Student: The target is a DUF222 domain-containing protein, or possibly one domain of it: MNAMVRPRGGAAIGVLEDLDPVEAAAVLYLRLWCDGAGAQLQVQRDFDRTLGTAHGETALGSLQQLCRLCAEHGRRPLMRHGVGCRCLGADEACFAHFVAAASEPDSEDAILIATLLVRPDLAPCLVDAARTLGLALRRMAIAERRAPTDRLH

The starting minibinder is: MKKKLKFKLSPKSKMVFAEMLDTDQKEFIYDVLGDEEEFKEFEKALKALRKGDASDEEEEVIDKFFEKLRKLLIKGLASNKELAEFLKEHFESV

Structure prediction before any mutation:
Amino acid sequence: MNAMVRPRGGAAIGVLEDLDPVEAAAVLYLRLWCDGAGAQLQVQRDFDRTLGTAHGETALGSLQQLCRLCAEHGRRPLMRHGVGCRCLGADEACFAHFVAAASEPDSEDAILIATLLVRPDLAPCLVDAARTLGLALRRMAIAERRAPTDRLH
Amino acid sequence: MKKKLKFKLSPKSKMVFAEMLDTDQKEFIYDVLGDEEEFKEFEKALKALRKGDASDEEEEVIDKFFEKLRKLLIKGLASNKELAEFLKEHFESV
Repeated sequence: MNAMVRPRGGAAIGVLEDLDPVEAAAVLYLRLWCDGAGAQLQVQRDFDRTLGTAHGETALGSLQQLCRLCAEHGRRPLMRHGVGCRCLGADEACFAHFVAAASEPDSEDAILIATLLVRPDLAPCLVDAARTLGLALRRMAIAERRAPTDRLH
Repeated sequence: MKKKLKFKLSPKSKMVFAEMLDTDQKEFIYDVLGDEEEFKEFEKALKALRKGDASDEEEEVIDKFFEKLRKLLIKGLASNKELAEFLKEHFESV
């Protein structure tokens, strides 16, 4: 294997502002989840506030499952930027697109992408977790369009 | 109702694949293709796709890879109930 042929998975390939809402949220919560217990508590609070306790717990479990499967059974570690960084890493873009693709009703892309992320026999589990998370993030993105400081008319 | 149209990856998914199928995945690619000439052809097409200047012929090479991969997945994973139900909803004409 020769990493010199392509940029490292952490290489900046864009900015978060250019992602669609589900993709941007996927990157944010991946970064928070990987920052440790305090940040994970923030994820839980965000999910509970927007989705309610039952759906929030389901979304949280799906994020945890995704991260666990990729860490324990992934082909390589996924690199990420810090929570406050506006840069989008290559691995983060892949993760975000995978989550968004898995949540689309007609998308067939997710299962193929999953076989690149983890062992093929785990791909269905990974897609299921990504679909659950992606649908939850879509609901959250819709709720977030109503900015707290803006008046809606 | 079943989906019977030819499967094609979205342009965004192809780019994700191009980034993920780098040198770290050579053995996987070779296992899907099984042919040294197809492997070399695929590597060339993948590099062109990354540069944003893949020809129609190079796009077809990439599409053929994904068709082979999908067929292997359907054959190898068909016993998985969740995957089988997912595939039936999206790949009835296979």

Tutor: Every structure and binding outcome here is a prediction, with no experimental affinity data behind it.

Student: How does the binder fare with S10H+K12T+L73I+H90Y?

Tutor: It comes out far behind the starting design in the prediction, with no reliable placement on the target. In the starting binder, S10 hydrogen-bonds to target D109, K12 forms a salt bridge with target E23 and rests against H97, and L73 meets target T115. H90 only grazes the surface. Threonine cannot make that salt bridge, and histidine may be too bulky to replace serine, but no single replacement can be blamed.

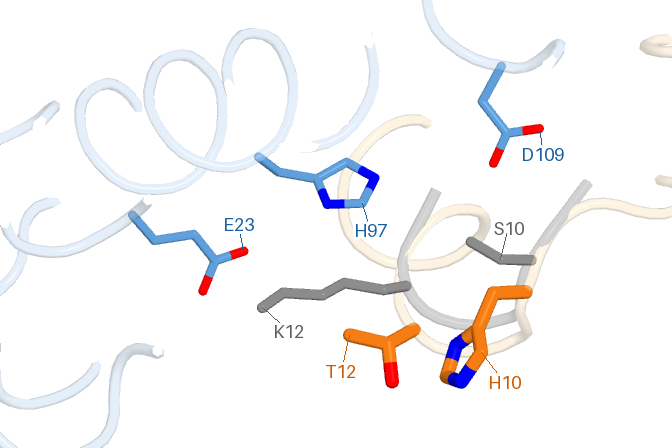
K12T and S10H, laid onto the earlier design's pose near target E23, H97 and D109, with old side chains gray, new ones orange and target residues blue. In every panel, a dashed line is a polar contact in that particular model; the text follows the consensus of the predictions, so the two can differ.

Student: What about Q25I, in the second helix?

Tutor: This mutant comes out ahead and becomes the template. The glutamine only brushes target R75 and L116, whereas isoleucine settles against L116. A nonpolar side chain plausibly suits that leucine better. The pose also shifts, with binder D22 gaining a salt bridge to target R76 and binder F28 moving from target L116 to P120, so the gain may not be purely local.

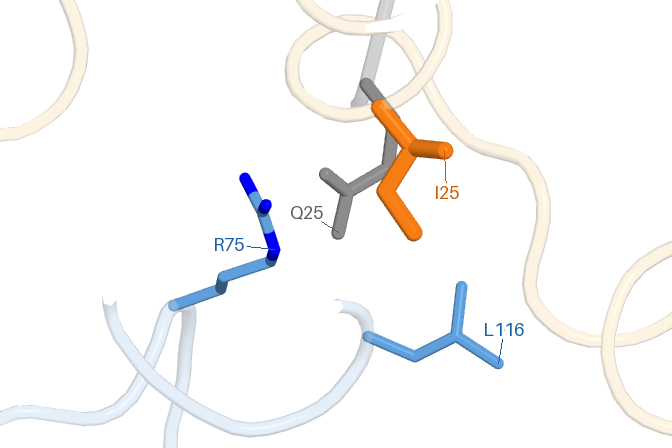
Q25I with target R75 and L116.

Student: And F91W, in the loop near the binder's end?

Tutor: The prediction puts it about level, so the template stays. The phenylalanine has no consistent contact in this pose, and the larger tryptophan reaches target I111. An added contact does not necessarily improve a design.

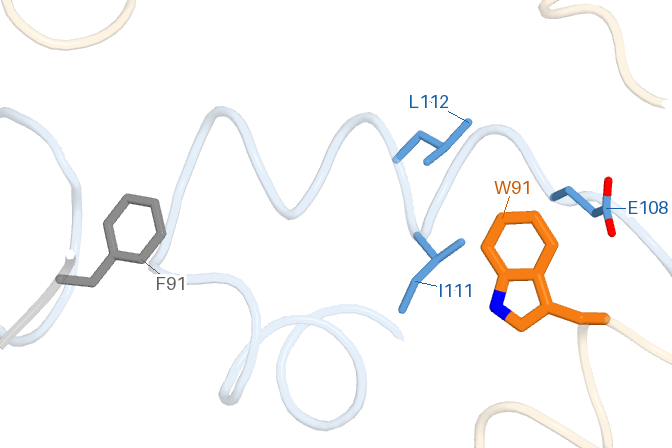
F91W near target E108, I111 and L112, with the old binder laid onto the new pose.

Student: What happens with K8R+S13R+E19L+D24E?

Tutor: That mutant falls far behind, and no trustworthy pose emerges. Binder K8, E19 and D24 have little or no contact in the template. Binder S13, in the first helix, hydrogen-bonds to target H97 and D109 and sits against I113. Arginine may not fit that snug site, even with an acidic neighbour, though this is only a suspicion when the replacements come together.

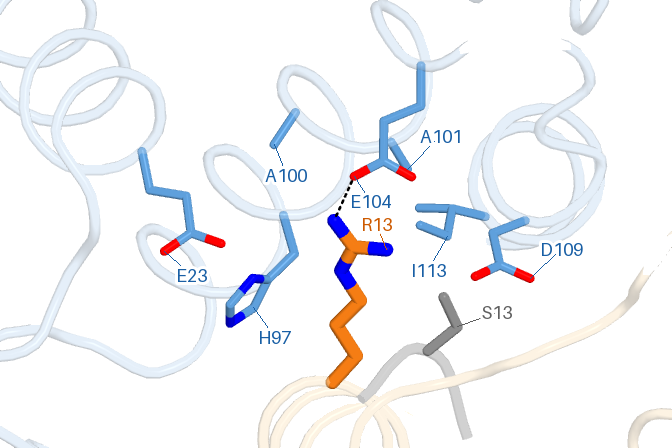
S13R amid target residues including H97, D109 and I113.

Student: How does F86W do, in the fifth helix?

Tutor: It comes out ahead, and we carry it forward. The template's phenylalanine makes no lasting contact. Tryptophan lies against target I111, P124, V127 and D128, and hydrogen-bonds to D128. Its broad ring can cover nonpolar surface while its NH serves the aspartate, which likely explains the gain. Other contacts rearrange: binder E19 now meets target I13, and the salt bridge from binder D22 disappears.

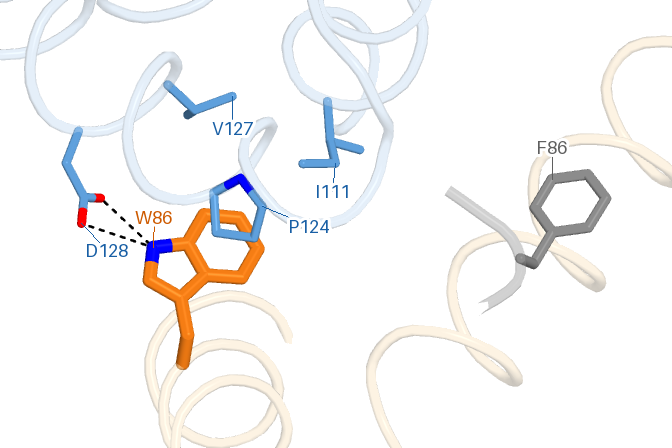
F86W with target I111, P124, V127 and D128, the old binder laid onto the new pose.

Student: What does E19Q do in the first helix?

Tutor: It makes no real difference in the prediction and is not kept. Glutamate and glutamine both rest against target I13. They are similar in size, so this contact seems indifferent to the charge.

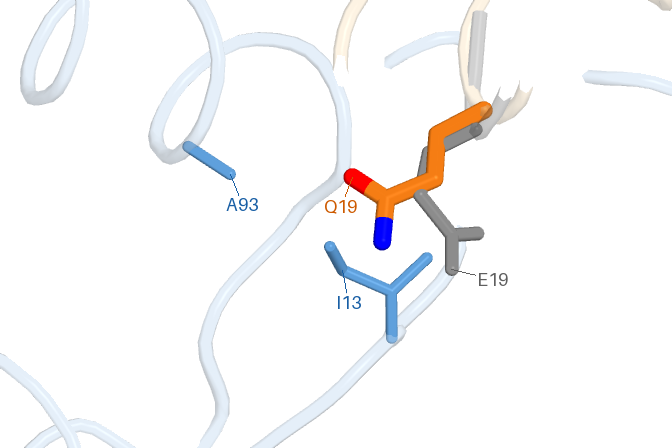
E19Q with target I13 and A93.

Student: And E19Q+E92K together?

Tutor: The pair finishes about even with the template, which stays. Binder Q19 now only skims target I13 and A90. In the terminal loop, lysine reaches target D106, where the glutamate has no stable contact. A gain and a loss might cancel, or both might be too small to matter.

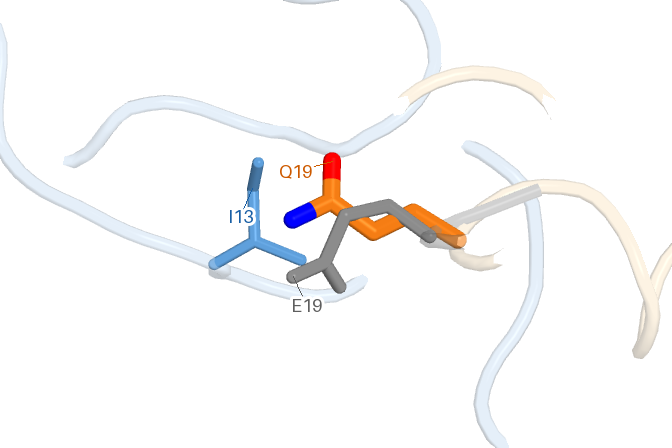
E19Q beside target I13.

Student: What about F28L+F91L?

Tutor: The prediction puts this mutant ahead, making it the new template. Binder F28 lies against target R75 and T115, and leucine keeps only the T115 contact. At binder position 91, both side chains meet target E108. Aromatic rings seem unnecessary here, but the contacts do not explain the improvement, and neither replacement can take the credit alone.

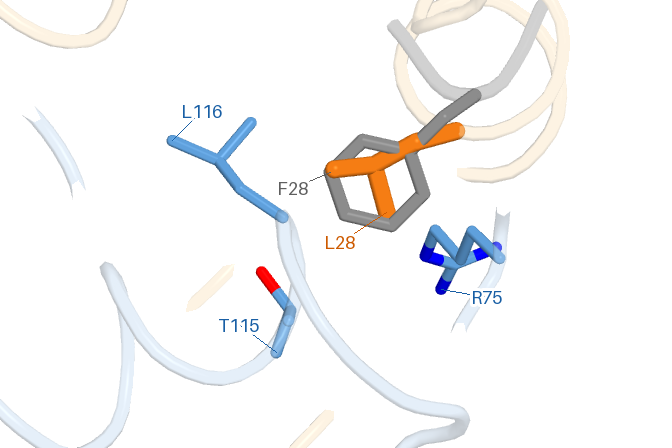
F28L with target R75, T115 and L116.

Student: How about L69I+L77V, both in the fourth helix?

Tutor: Far behind, with no dependable pose, so both leucines stay. Binder L69 normally rests on target L112, and binder L77 on target P124. Isoleucine and valine branch close to the backbone and suit helices less well, and valine is also shorter. Either replacement could disturb the fit or the helix itself.

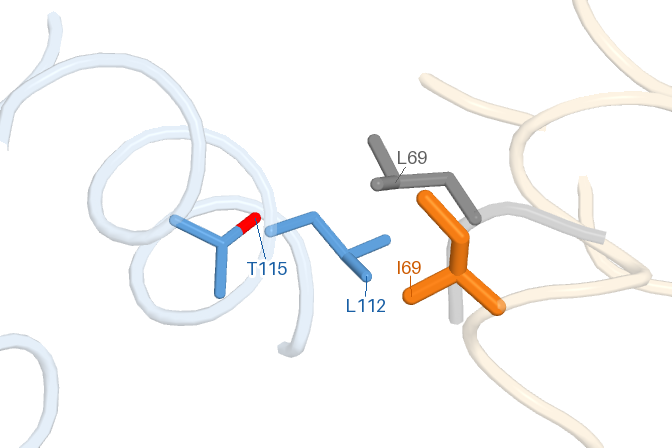
L69I with target L112 and T115.

Student: What does E92K do by itself?

Tutor: It comes out ahead and joins the template. Here binder E92 sits close to target D106, putting like charges together. Lysine removes that repulsion, hydrogen-bonds to the backbone of D106 and lies against both D106 and target E108. The binder's backbone hydrogen bond to E108 remains.

Student: Why is it level when paired with E19Q, then?

Tutor: That comparison uses an earlier template, where E92 shows no such close approach. The benefit may depend on how the loop sits, although the accompanying E19Q also clouds the comparison.

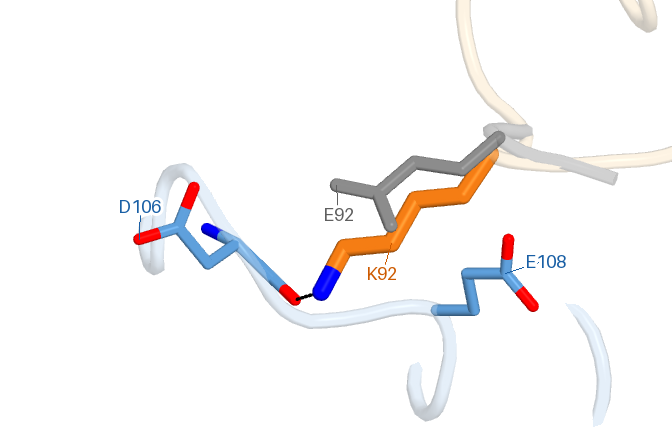
E92K with target D106 and E108.

Student: What about F66L, in the fourth helix?

Tutor: This one lands far behind the template. Either side chain just grazes target L112, so the direct contact explains little. The losses are elsewhere: binder M20 leaves target A90, binder T23 leaves target R8, and binder K92 loses its hydrogen bond to the backbone of target D106. Perhaps the phenylalanine supports the binder's own core and holds those parts in position.

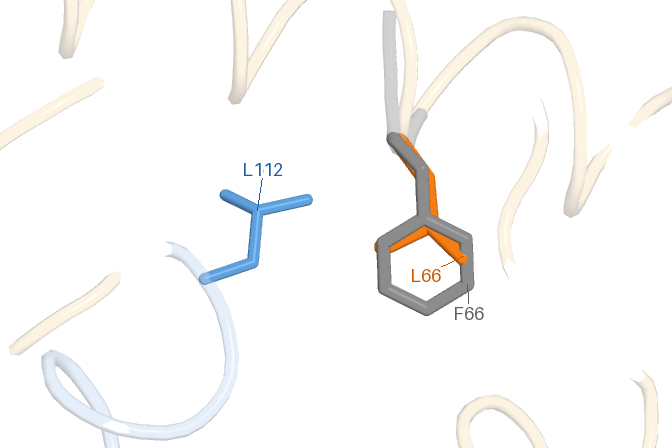
F66L beside target L112.

Student: And S79P, in the same helix?

Tutor: It also trails by a wide margin in the prediction. Neither residue makes a sustained target contact, yet binder L73 loses target I111, binder L77 loses target P124, and binder M20 loses target A90. Proline lacks the backbone NH that helices use for hydrogen bonding, so it probably distorts the helix carrying those leucines.

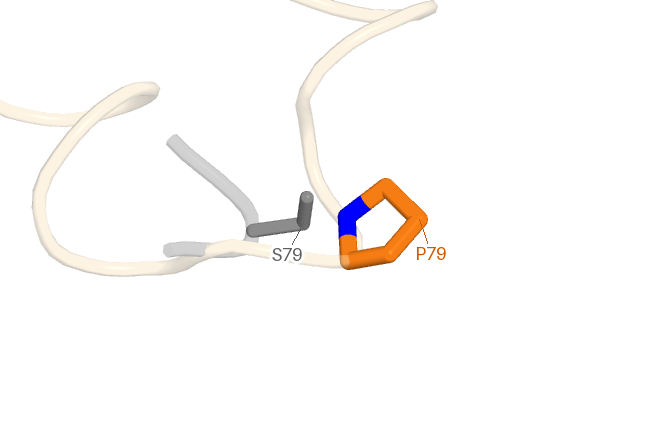
S79P, with no target residue close enough to be drawn.

Student: How does L9P+S13T+E19Q+L83N fare?

Tutor: It comes out ahead, and the whole set enters the template. Binder T13 keeps serine's hydrogen bonds to target H97 and D109, adds one involving backbone with H97, and touches target I113, which binder F17 lets go. Threonine keeps the hydroxyl and adds just a methyl group, a plausible fit for this partly polar site. Binder Q19 stays against target I13.

The other replacements give up contact. Binder P9 only brushes target D109, where leucine rests on D109 and L112, and binder N83 retains just a light touch on target P124 and D121. S13T is a tempting explanation, but no mutant isolates it.

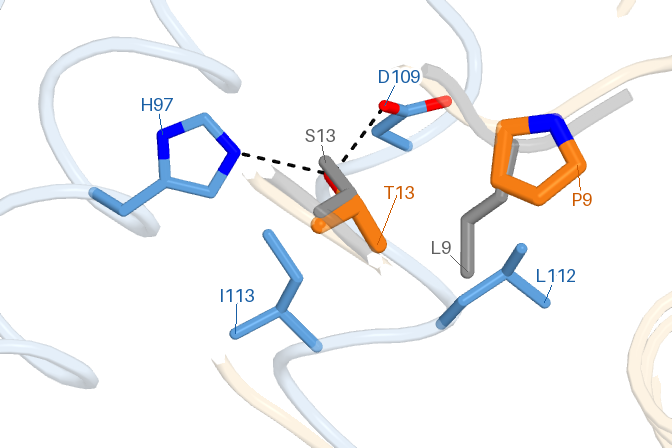
S13T and L9P with target H97, D109, L112 and I113.

Student: What about L77I?

Tutor: It comes out behind, so leucine stays. Isoleucine touches more of the target, adding P120 and A123 to P124. But contacts shift across the binder: N83 gains a hydrogen bond to the backbone of target D121, while K92 loses its bond to the backbone of target D106 and its side contact with E108. Branching near the backbone may unsettle this helix, which would also fit the mutant containing L77V.

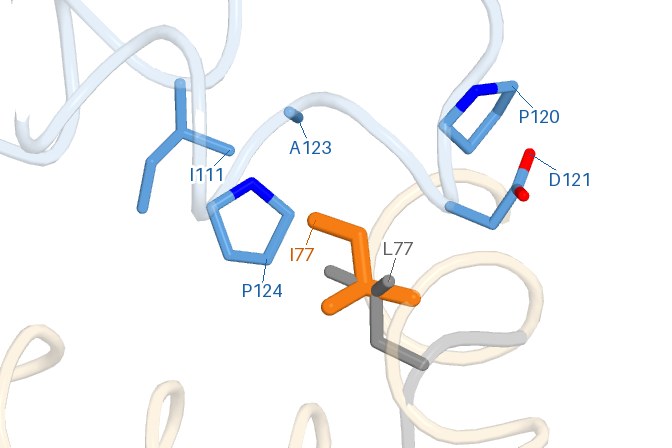
L77I near target residues including P120, A123 and P124.

Student: And R70M, also in the fourth helix?

Tutor: The prediction has it roughly tied, leaving the template unchanged. Arginine forms a salt bridge with target E108, while methionine lies against E108, I111 and L112. Binder H90 gains a backbone hydrogen bond with target S107, and binder K92 loses its bond to target D106. It looks like an even trade of polar contacts for mostly nonpolar ones.

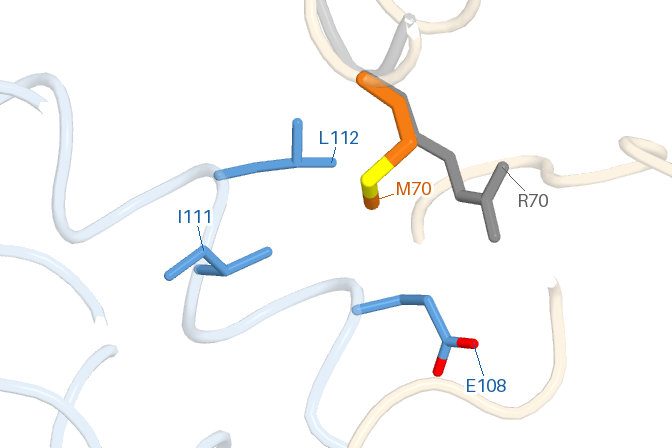
R70M with target E108, I111 and L112.

Student: Which design is best overall?

Tutor: The one carrying L9P+S13T+E19Q+Q25I+F28L+L83N+F86W+F91L+E92K. It comes out far ahead of the start in the prediction, with a confidently modelled interface.

Its sequence is: MKKKLKFKPSPKTKMVFAQMLDTDIKELIYDVLGDEEEFKEFEKALKALRKGDASDEEEEVIDKFFEKLRKLLIKGLASNKENAEWLKEHLKSV

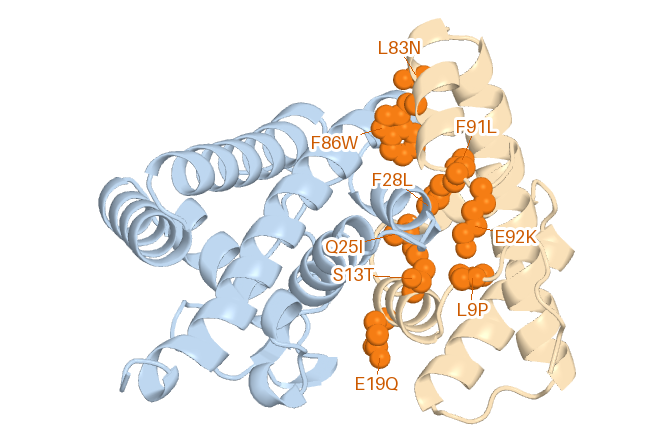
The whole final complex, with the target pale blue, the binder pale orange and side chains that differ from the start shown as orange spheres.

Student: So what does this target want from a binder?

Tutor: The predictions favor nonpolar side chains over target I111, L112, T115, L116 and P124, supplied by binder F7, F17, I25, L28, L69, L73 and L77. Binder V16 and M20 cover the area around target C94. The clearest individual gains in packing come from isoleucine at 25 and tryptophan at 86, which also hydrogen-bonds to target D128.

Around that surface, the favored design places small hydroxyl side chains at binder positions 10 and 13, for target D109 and H97. Positive charges face the target's acids: binder K12 by D20 and E23, and binder K92 by D106. Binder position 70 accepts arginine or methionine, and 19 accepts glutamate or glutamine.

The predictions argue against an acid close to target D106 and against disturbing the binder's fourth helix, whether by shrinking F66, putting proline at 79 or swapping L77 for isoleucine. Bulky residues at 10 and 13 are suspect too, though they appear only alongside other replacements. Extra contacts alone do not reliably put a design ahead, and residues that hardly meet the target can matter greatly.